The target is the cytotoxic translational repressor of a toxin-antitoxin stability system from Rhodospirillales.

Target sequence, possibly one domain of the protein: MPTVTYRKTPLKVLRRMQPKTARAIRDKVAEITEAPSGQAHGVVKLAGRPGYRVCVGDWRVIFEMDGEALDVLDINTRGGAYKTRKRKRP

Starting binder, a nanobody numbered sequentially along its chain: QVQLQESGGGLVQPGGSLRLSCAASGSISRILIQGWYRQTPGNQRELVATIFAFGFITYADSLKGRFTISRENAENTVYLQMNSLKPEDTAIYYCKYILSRSGGGYDSYWGQGTQVTVSS

Predicted starting complex, target first:
Amino acid sequence: MPTVTYRKTPLKVLRRMQPKTARAIRDKVAEITEAPSGQAHGVVKLAGRPGYRVCVGDWRVIFEMDGEALDVLDINTRGGAYKTRKRKRP
Amino acid sequence: QVQLQESGGGLVQPGGSLRLSCAASGSISRILIQGWYRQTPGNQRELVATIFAFGFITYADSLKGRFTISRENAENTVYLQMNSLKPEDTAIYYCKYILSRSGGGYDSYWGQGTQVTVSS
Repeated sequence: MPTVTYRKTPLKVLRRMQPKTARAIRDKVAEITEAPSGQAHGVVKLAGRPGYRVCVGDWRVIFEMDGEALDVLDINTRGGAYKTRKRKRP
Repeated sequence: QVQLQESGGGLVQPGGSLRLSCAASGSISRILIQGWYRQTPGNQRELVATIFAFGFITYADSLKGRFTISRENAENTVYLQMNSLKPEDTAIYYCKYILSRSGGGYDSYWGQGTQVTVSS
């Protein structure tokens, strides 16, 4: 069975979000492990660093592959909520 | 219901190259992962390389740069190109497919192995 693992930080993020949203993210990641090449809609290779991203609603999921495993490295928002500027700055 | 057939092994001199092939036949469901493993006598089977359904590829660190995994999607076939072969690469090489099962879950299949021998 392909193994999906979550690093400590994205796992904490999943625990804080609404259960329905967390399930949608987990389901999308599982779908990626099962989709044929060229049918993994929304998966983009990251520029300038190893790994890939996919979006699920407002969330961005960063992952990488190793052996028979998919390792989720980060889960963050697409829309500015995590940006330091939002606290706004002038 | 699924058979894996490896080919391309044999005897080769140090510095030589071989290309292994592994074709799947039978009731082939969706392929999730294809991979190559190897085993020497008295040791556990070790990972060589994997390729995921999306085309993602991994290699064992010690083999990176000498071996290349690839596949032919239309023929359910995975390949291992082995270059700059060394005596320590002598082993039985196995392919492995992981397929999704209708109704959920996964099935793993192994080939019977093909011998690669690197010696003068």

All structures here, and all judgments of how a change affects binding, are computed rather than measured.

## Candidate 1: A53->D

The binder's A53->D, in CDR2, makes predicted binding weaker. In the parent sequence, meaning the best design so far, A53 forms a backbone-to-backbone hydrogen bond with target S37. Aspartate has the same backbone groups, yet the candidate cannot be placed reliably on the target. A larger, charged side chain may be hard to accommodate where the two chains approach so closely.

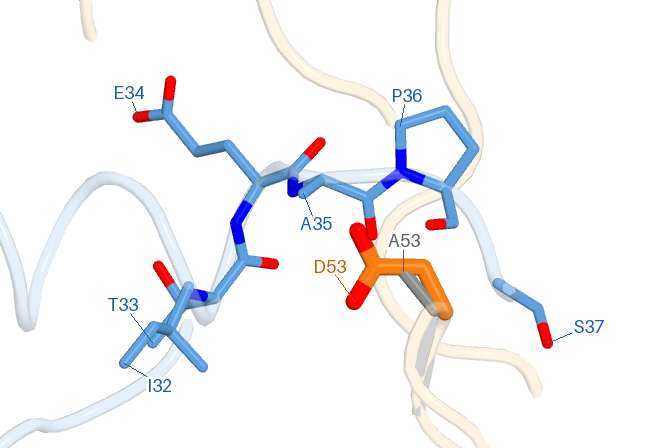
A53->D overlaid on the parent's pose near target A35, P36 and S37, with the old side chain gray, the new one orange and target residues blue. Each close-up shows one of several predicted models, with close polar atoms joined by dashes; the text counts only contacts that most of the models share.

## Candidate 2: K96->Y

With K96->Y in CDR3, predicted binding is weaker. The binder's lysine forms a salt bridge with target E68, whereas the tyrosine version has no dependable bound structure. Tyrosine can donate a hydrogen bond but brings no positive charge, so losing the charge pair is a likely cause. K96 stays.

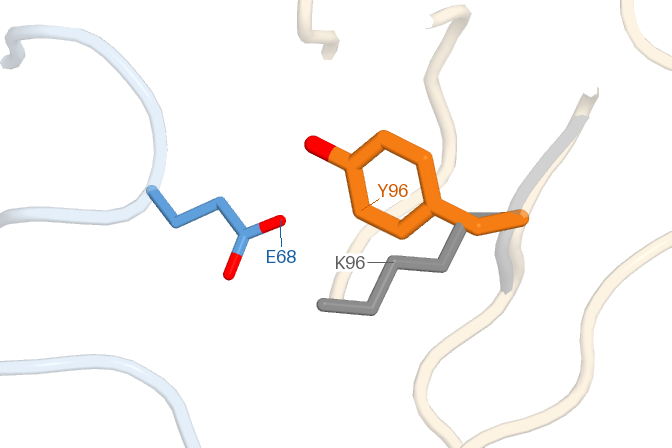
K96->Y overlaid on the parent's pose beside target E68.

## Candidate 3: T50->K

Predicted binding weakens when CDR2 takes T50->K. The small threonine rests against target G67 and hydrogen-bonds to its backbone. Because glycine has no side chain, a partner can come very close, and a long lysine probably does not fit that space. The model finds no convincing arrangement for this candidate, and T50 is kept.

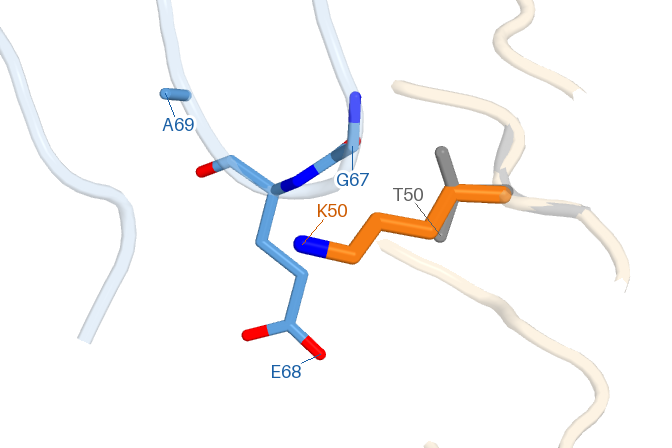
T50->K overlaid on the parent's pose near target G67, E68 and A69.

## Candidate 4: R30->D

R30->D, in CDR1, gives weaker predicted binding. The arginine hydrogen-bonds to the backbone of target E34 and lies against target P36. With aspartate, the binder's placement becomes uncertain. This shorter side chain cannot donate the same hydrogen bond, and it would put a negative charge near a glutamate, either of which could contribute.

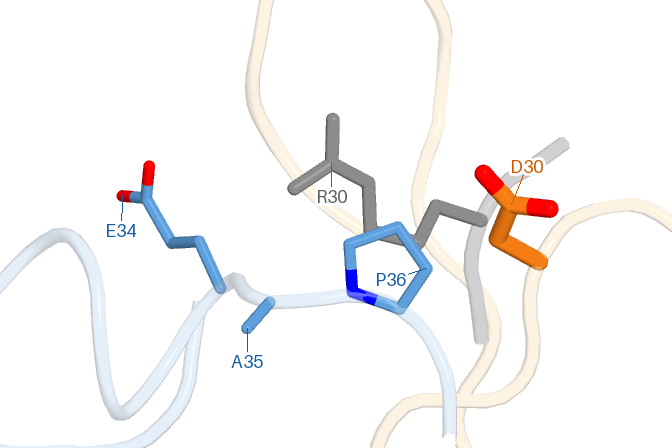
R30->D with target E34, A35 and P36.

## Candidate 5: F54->Y

The CDR2 change F54->Y leaves predicted binding weaker. Phenylalanine sits against target I32, A35 and A40, all nonpolar. Tyrosine adds only a hydroxyl, but the complex is no longer modelled with confidence. One possible reason is that the hydroxyl needs both room and a polar partner, which this patch may not supply.

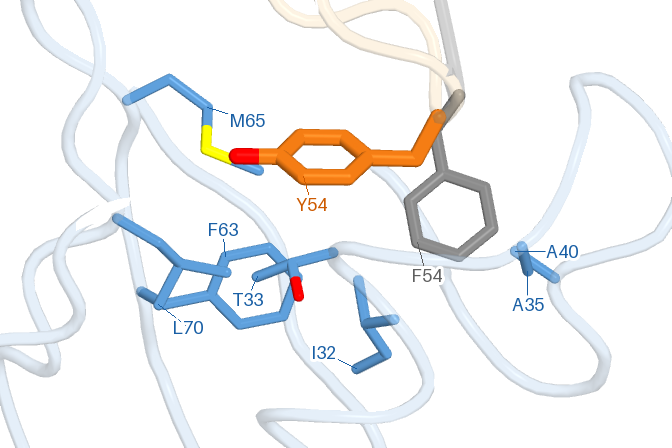
F54->Y overlaid on the parent's pose among target residues including I32, A35 and A40.

## Candidate 6: F54->L

At the same binder position, F54->L is predicted to bind more weakly than the parent sequence. Leucine remains hydrophobic but gives up the ring that meets target I32, A35 and A40. No trustworthy pose emerges, so there are no new contacts to explain the result. Hydrophobicity alone is apparently not enough in this setting.

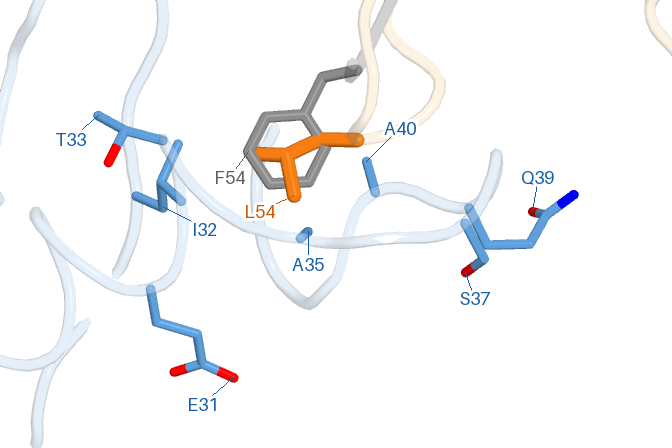
F54->L with target I32, A35, Q39, A40 and their neighbors.

## Candidate 7: R30->I

Weaker predicted binding follows R30->I in CDR1. Isoleucine's side chain cannot replace the arginine's hydrogen bond to the backbone of target E34, and the candidate has no well-defined position on the target. Since a neutral residue loses ground as aspartate does, charge repulsion cannot be the whole explanation. Arginine's reach and polar tip probably matter.

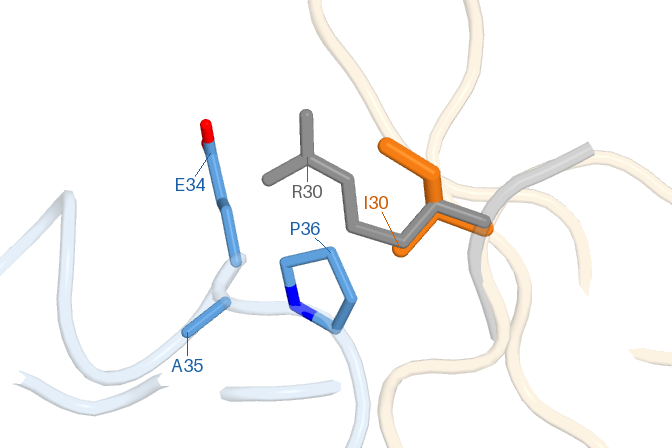
R30->I beside target E34, A35 and P36.

## Candidate 8: F54->I

F54->I, in CDR2, makes predicted binding stronger. Where phenylalanine touches target I32, A35 and A40, isoleucine keeps A35 and meets Q39 and H41. Elsewhere, binder I98 gains contact with target M1, while binder L32 loses target P2.

Isoleucine branches closer to the backbone than leucine does, and that shape may let the loop settle differently, although the contacts do not establish why the two isomers differ here. I54 becomes part of the parent sequence.

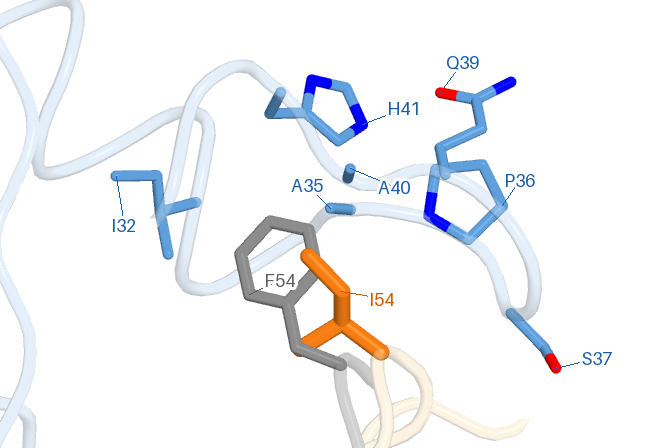
F54->I with target I32, A35, Q39, A40 and H41.

## Candidate 9: L32->R

Predicted binding is far weaker with L32->R in CDR1. The binder's leucine lies against target E34, so a positive residue might seem a natural partner, but the arginine version yields no reliable complex. Being near a glutamate does not guarantee the geometry for a salt bridge. This position may instead need leucine's compact, nonpolar shape.

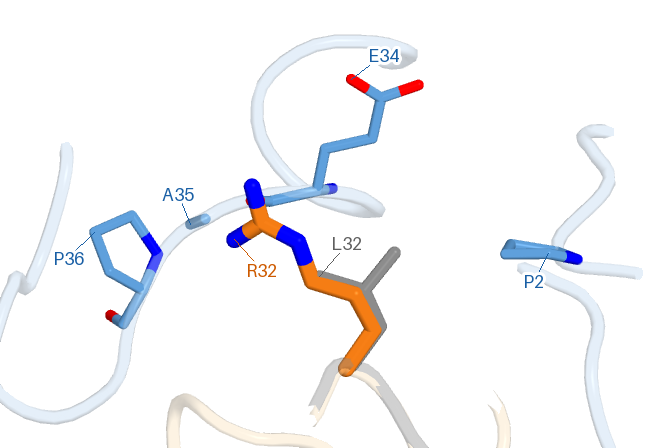
L32->R overlaid on the parent's pose near target P2, E34, A35 and P36.

## Candidate 10: Y106->E

In CDR3, Y106->E weakens predicted binding. The parent's tyrosine touches target M1, P2 and E34 and hydrogen-bonds to E34. With glutamate, the bound arrangement is unresolved. Placing a negative charge close to target E34 is a plausible cause, though this candidate alone cannot separate that effect from the loss of the ring.

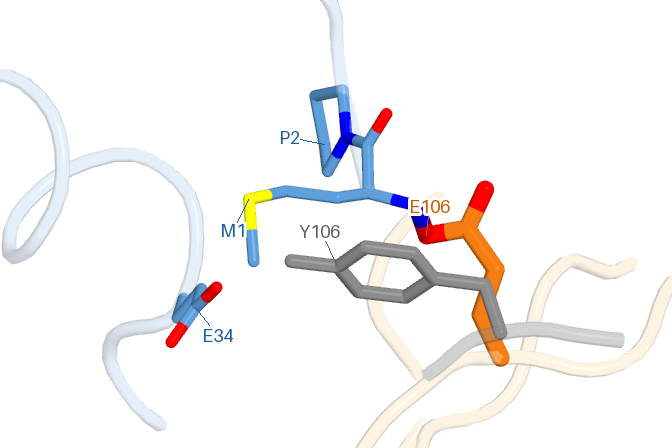
Y106->E with target M1, P2 and E34.

## Candidate 11: R30->F

A ring in CDR1, through R30->F, makes predicted binding much weaker. Arginine still hydrogen-bonds to the backbone of target E34 in this parent, and phenylalanine has no side-chain donor to do so. The model cannot settle on a placement. Acidic, aliphatic and aromatic replacements all fall short, which supports a role for that hydrogen bond or for the positive charge.

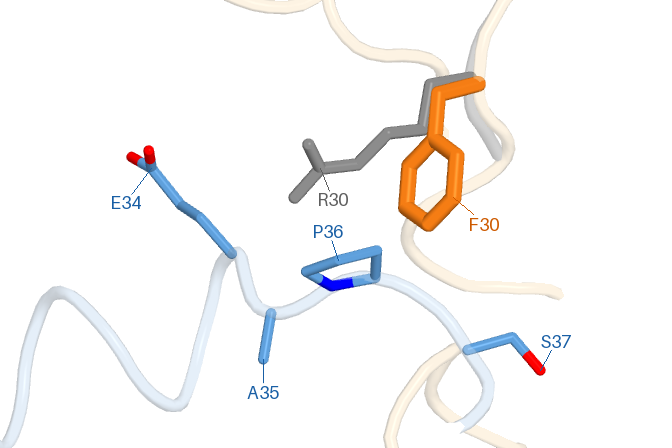
R30->F overlaid on the parent's pose beside target E34, A35, P36 and S37.

## Candidate 12: F52->W

With F52->W in CDR2, predicted binding is stronger. Phenylalanine contacts target M65 and E68. Tryptophan keeps both, extends to target P2, T33 and A69, and hydrogen-bonds to the backbone of G67. Its larger ring system and NH donor seem to suit a site that offers nonpolar surface beside an accessible backbone. Binder Y106 no longer rests against target E34, but the balance is favorable and W52 is carried forward.

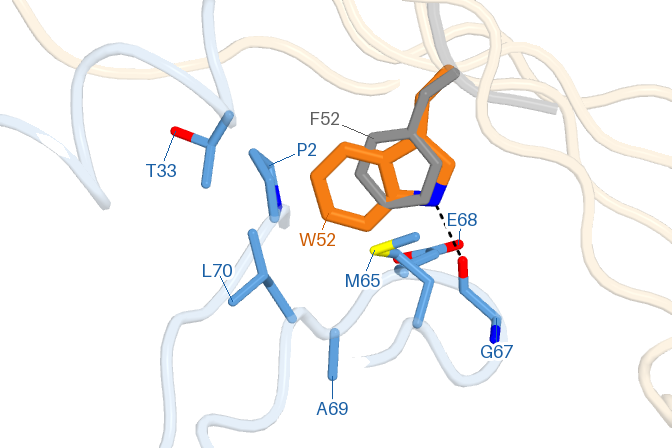
F52->W among target P2, T33, M65, G67, E68 and A69.

## Candidate 13: W52->M

W52->M, at the same CDR2 site, leaves predicted binding far weaker. Methionine retains target T33 and M65 and reaches L70, but loses P2, E68, A69 and the hydrogen bond to G67. A new hydrogen bond from binder T58 to the backbone of target M65 does not compensate. A thin, flexible chain appears to be a poor substitute for the broad ring, and W52 remains.

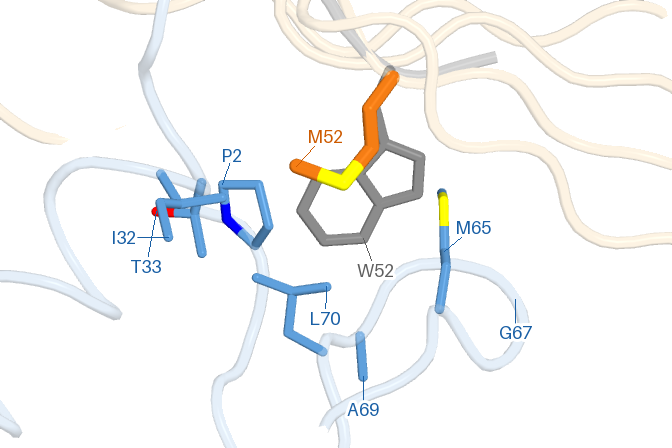
W52->M with target P2, T33, M65, G67, A69 and L70.

## Candidate 14: S100->K

Predicted binding grows stronger with S100->K in CDR3. Serine has no consistent contact with the target, while the longer lysine lies against target E34 and forms a salt bridge with it. The likely benefit is that an idle position gains a charge pair without giving up an existing interaction. K100 joins I54 and W52 in the parent sequence.

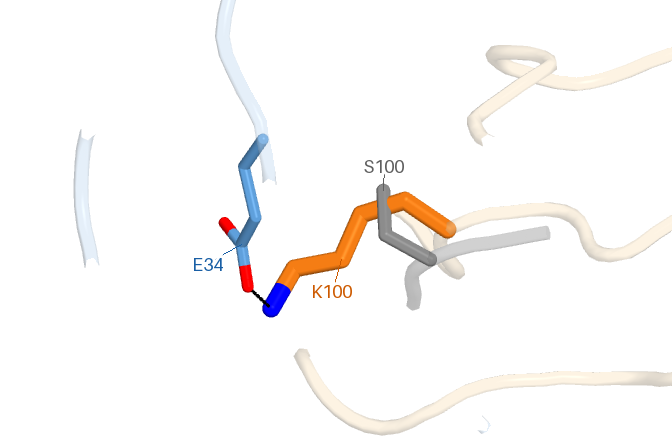
S100->K beside target E34.

## Candidate 15: L32->D

The CDR1 change L32->D gives much weaker predicted binding. It replaces the leucine touching target E34 with an acid, and no credible bound pose results. Repulsion may contribute, but positively charged arginine also does badly here. The explanation that covers both is the loss of a well-fitting nonpolar side chain.

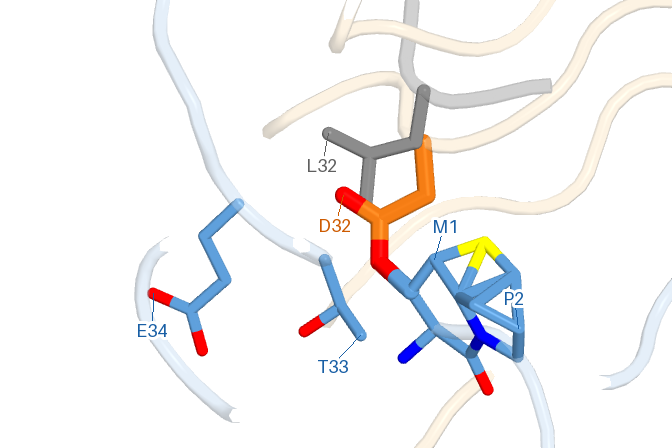
L32->D with target M1, P2, T33 and E34.

## Candidate 16: Y106->S

Y106->S, in CDR3, leaves predicted binding about the same. In this parent, tyrosine contacts target M1, P2 and E34 and hydrogen-bonds to E34. Serine instead hydrogen-bonds to the backbone of M1, and binder L32 regains contact with target P2, which may offset the losses.

The ring therefore looks dispensable, suggesting that glutamate's difficulty at this position comes from its charge. With no clear gain, the parent sequence keeps Y106.

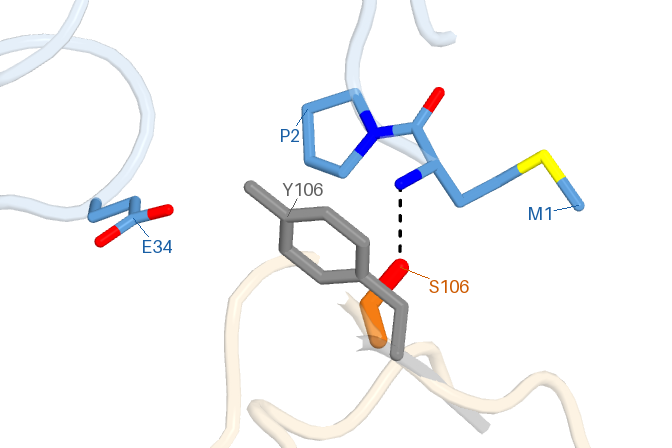
Y106->S beside target M1, P2 and E34.

## Candidate 17: W52->Y

Predicted binding is weaker after W52->Y in CDR2. The binder's new tyrosine keeps contact with target M65 and E68 and hydrogen-bonds to the backbones of G67, E68 and A69. However, it lacks tryptophan's packing against target P2, T33 and A69. Extra hydrogen bonds apparently do not repay the lost surface, perhaps because polar groups must give up water to form them. W52 is retained.

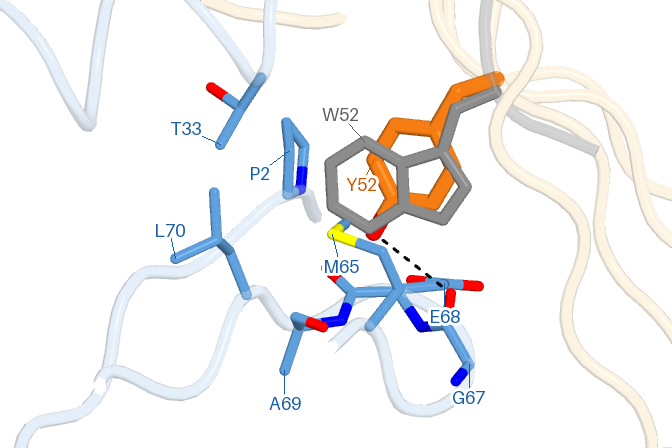
W52->Y among target P2, T33, M65, G67, E68 and A69.

## Candidate 18: I54->L

With I54->L in CDR2, predicted binding is essentially unchanged. Both residues touch target A35, but the leucine version lacks the backbone hydrogen bond to it, as well as the one between binder A53 and target S37. The contacts do not explain why these losses cost so little.

Leucine falls behind isoleucine in the starting sequence yet matches it here, so the preference seems to depend on the rest of the binder. The parent sequence keeps I54.

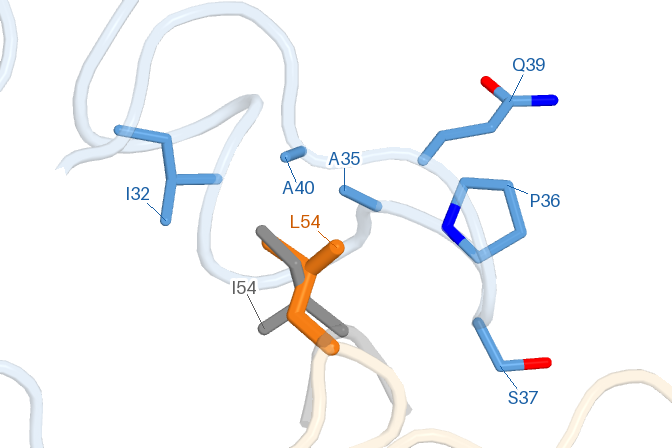
I54->L with target A35, P36, S37 and nearby residues.

## Candidate 19: L32->Y

L32->Y, in CDR1, makes predicted binding far weaker. Locally, tyrosine does more than leucine: besides target E34, it touches P2 and T33 and hydrogen-bonds to T33. Binder I54 also gains target I32, and binder I98 gains target P2.

However, binder W52 loses target P2, and the backbone hydrogen bonds from binder A53 and I54 to target S37 and A35 disappear. Those bonds are lost cheaply with I54->L, so they are unlikely to explain the drop alone. The bulky ring may disturb the wider fit, including that of W52. L32 stays.

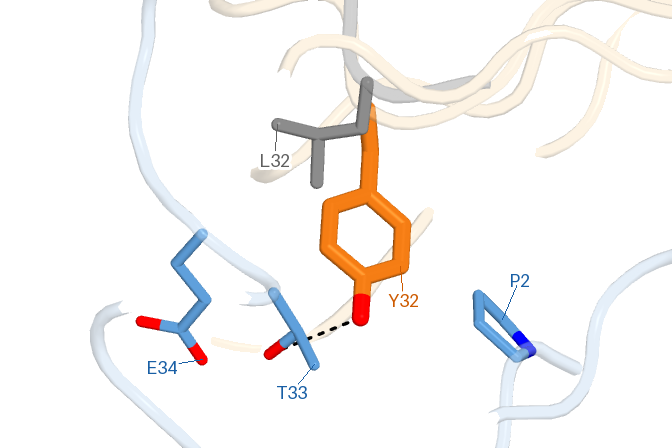
L32->Y beside target P2, T33 and E34.

## What the predictions favor

The best design combines F54->I, F52->W and S100->K, and its sequence is: QVQLQESGGGLVQPGGSLRLSCAASGSISRILIQGWYRQTPGNQRELVATIWAIGFITYADSLKGRFTISRENAENTVYLQMNSLKPEDTAIYYCKYILKRSGGGYDSYWGQGTQVTVSS

Its predicted binding is far stronger than that of the starting nanobody, and its interface is modelled with confidence.

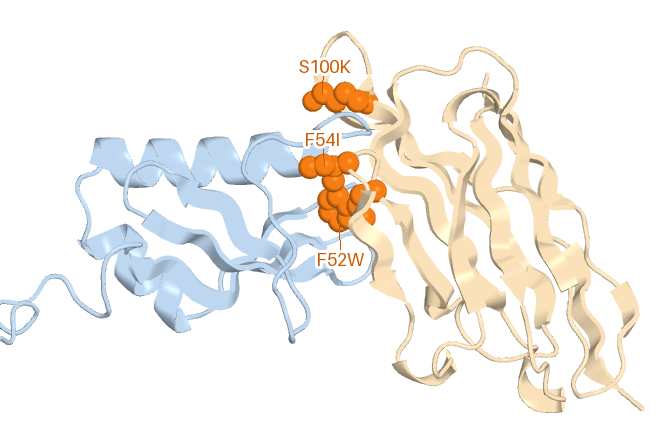
The whole final complex, with the target pale blue, the binder pale orange and the changed side chains W52, I54 and K100 as orange spheres.

The predictions favor a largely hydrophobic CDR2 with a broad aromatic residue at binder position 52. Tryptophan spans target P2, T33, M65, E68 and A69 while bonding to the G67 backbone, and it outperforms phenylalanine, tyrosine and methionine. Position 54 suits isoleucine better than phenylalanine or tyrosine, with leucine comparable only in the later sequence. Small residues at 50 and 53, close to the target's backbone, are preferred to the charged ones tried.

Around this core, the models favor long, positive side chains: binder K96 paired with target E68, K100 paired with target E34, and R30 reaching the E34 backbone. Binder position 32 does best with leucine, while 106 accepts tyrosine or serine. Binder F56 also lies against target I32, V43, Y52, F63 and M65, and binder I33, Y37, L47, T58 and I98 surround target G67 and E68, but alternatives at these positions are untested.

The predictions argue against acidic residues near target E34, replacing binder R30 or K96, putting charge or a bulky ring at position 32, and shrinking W52. Added contacts or hydrogen bonds appear to help only when the surrounding fit is preserved.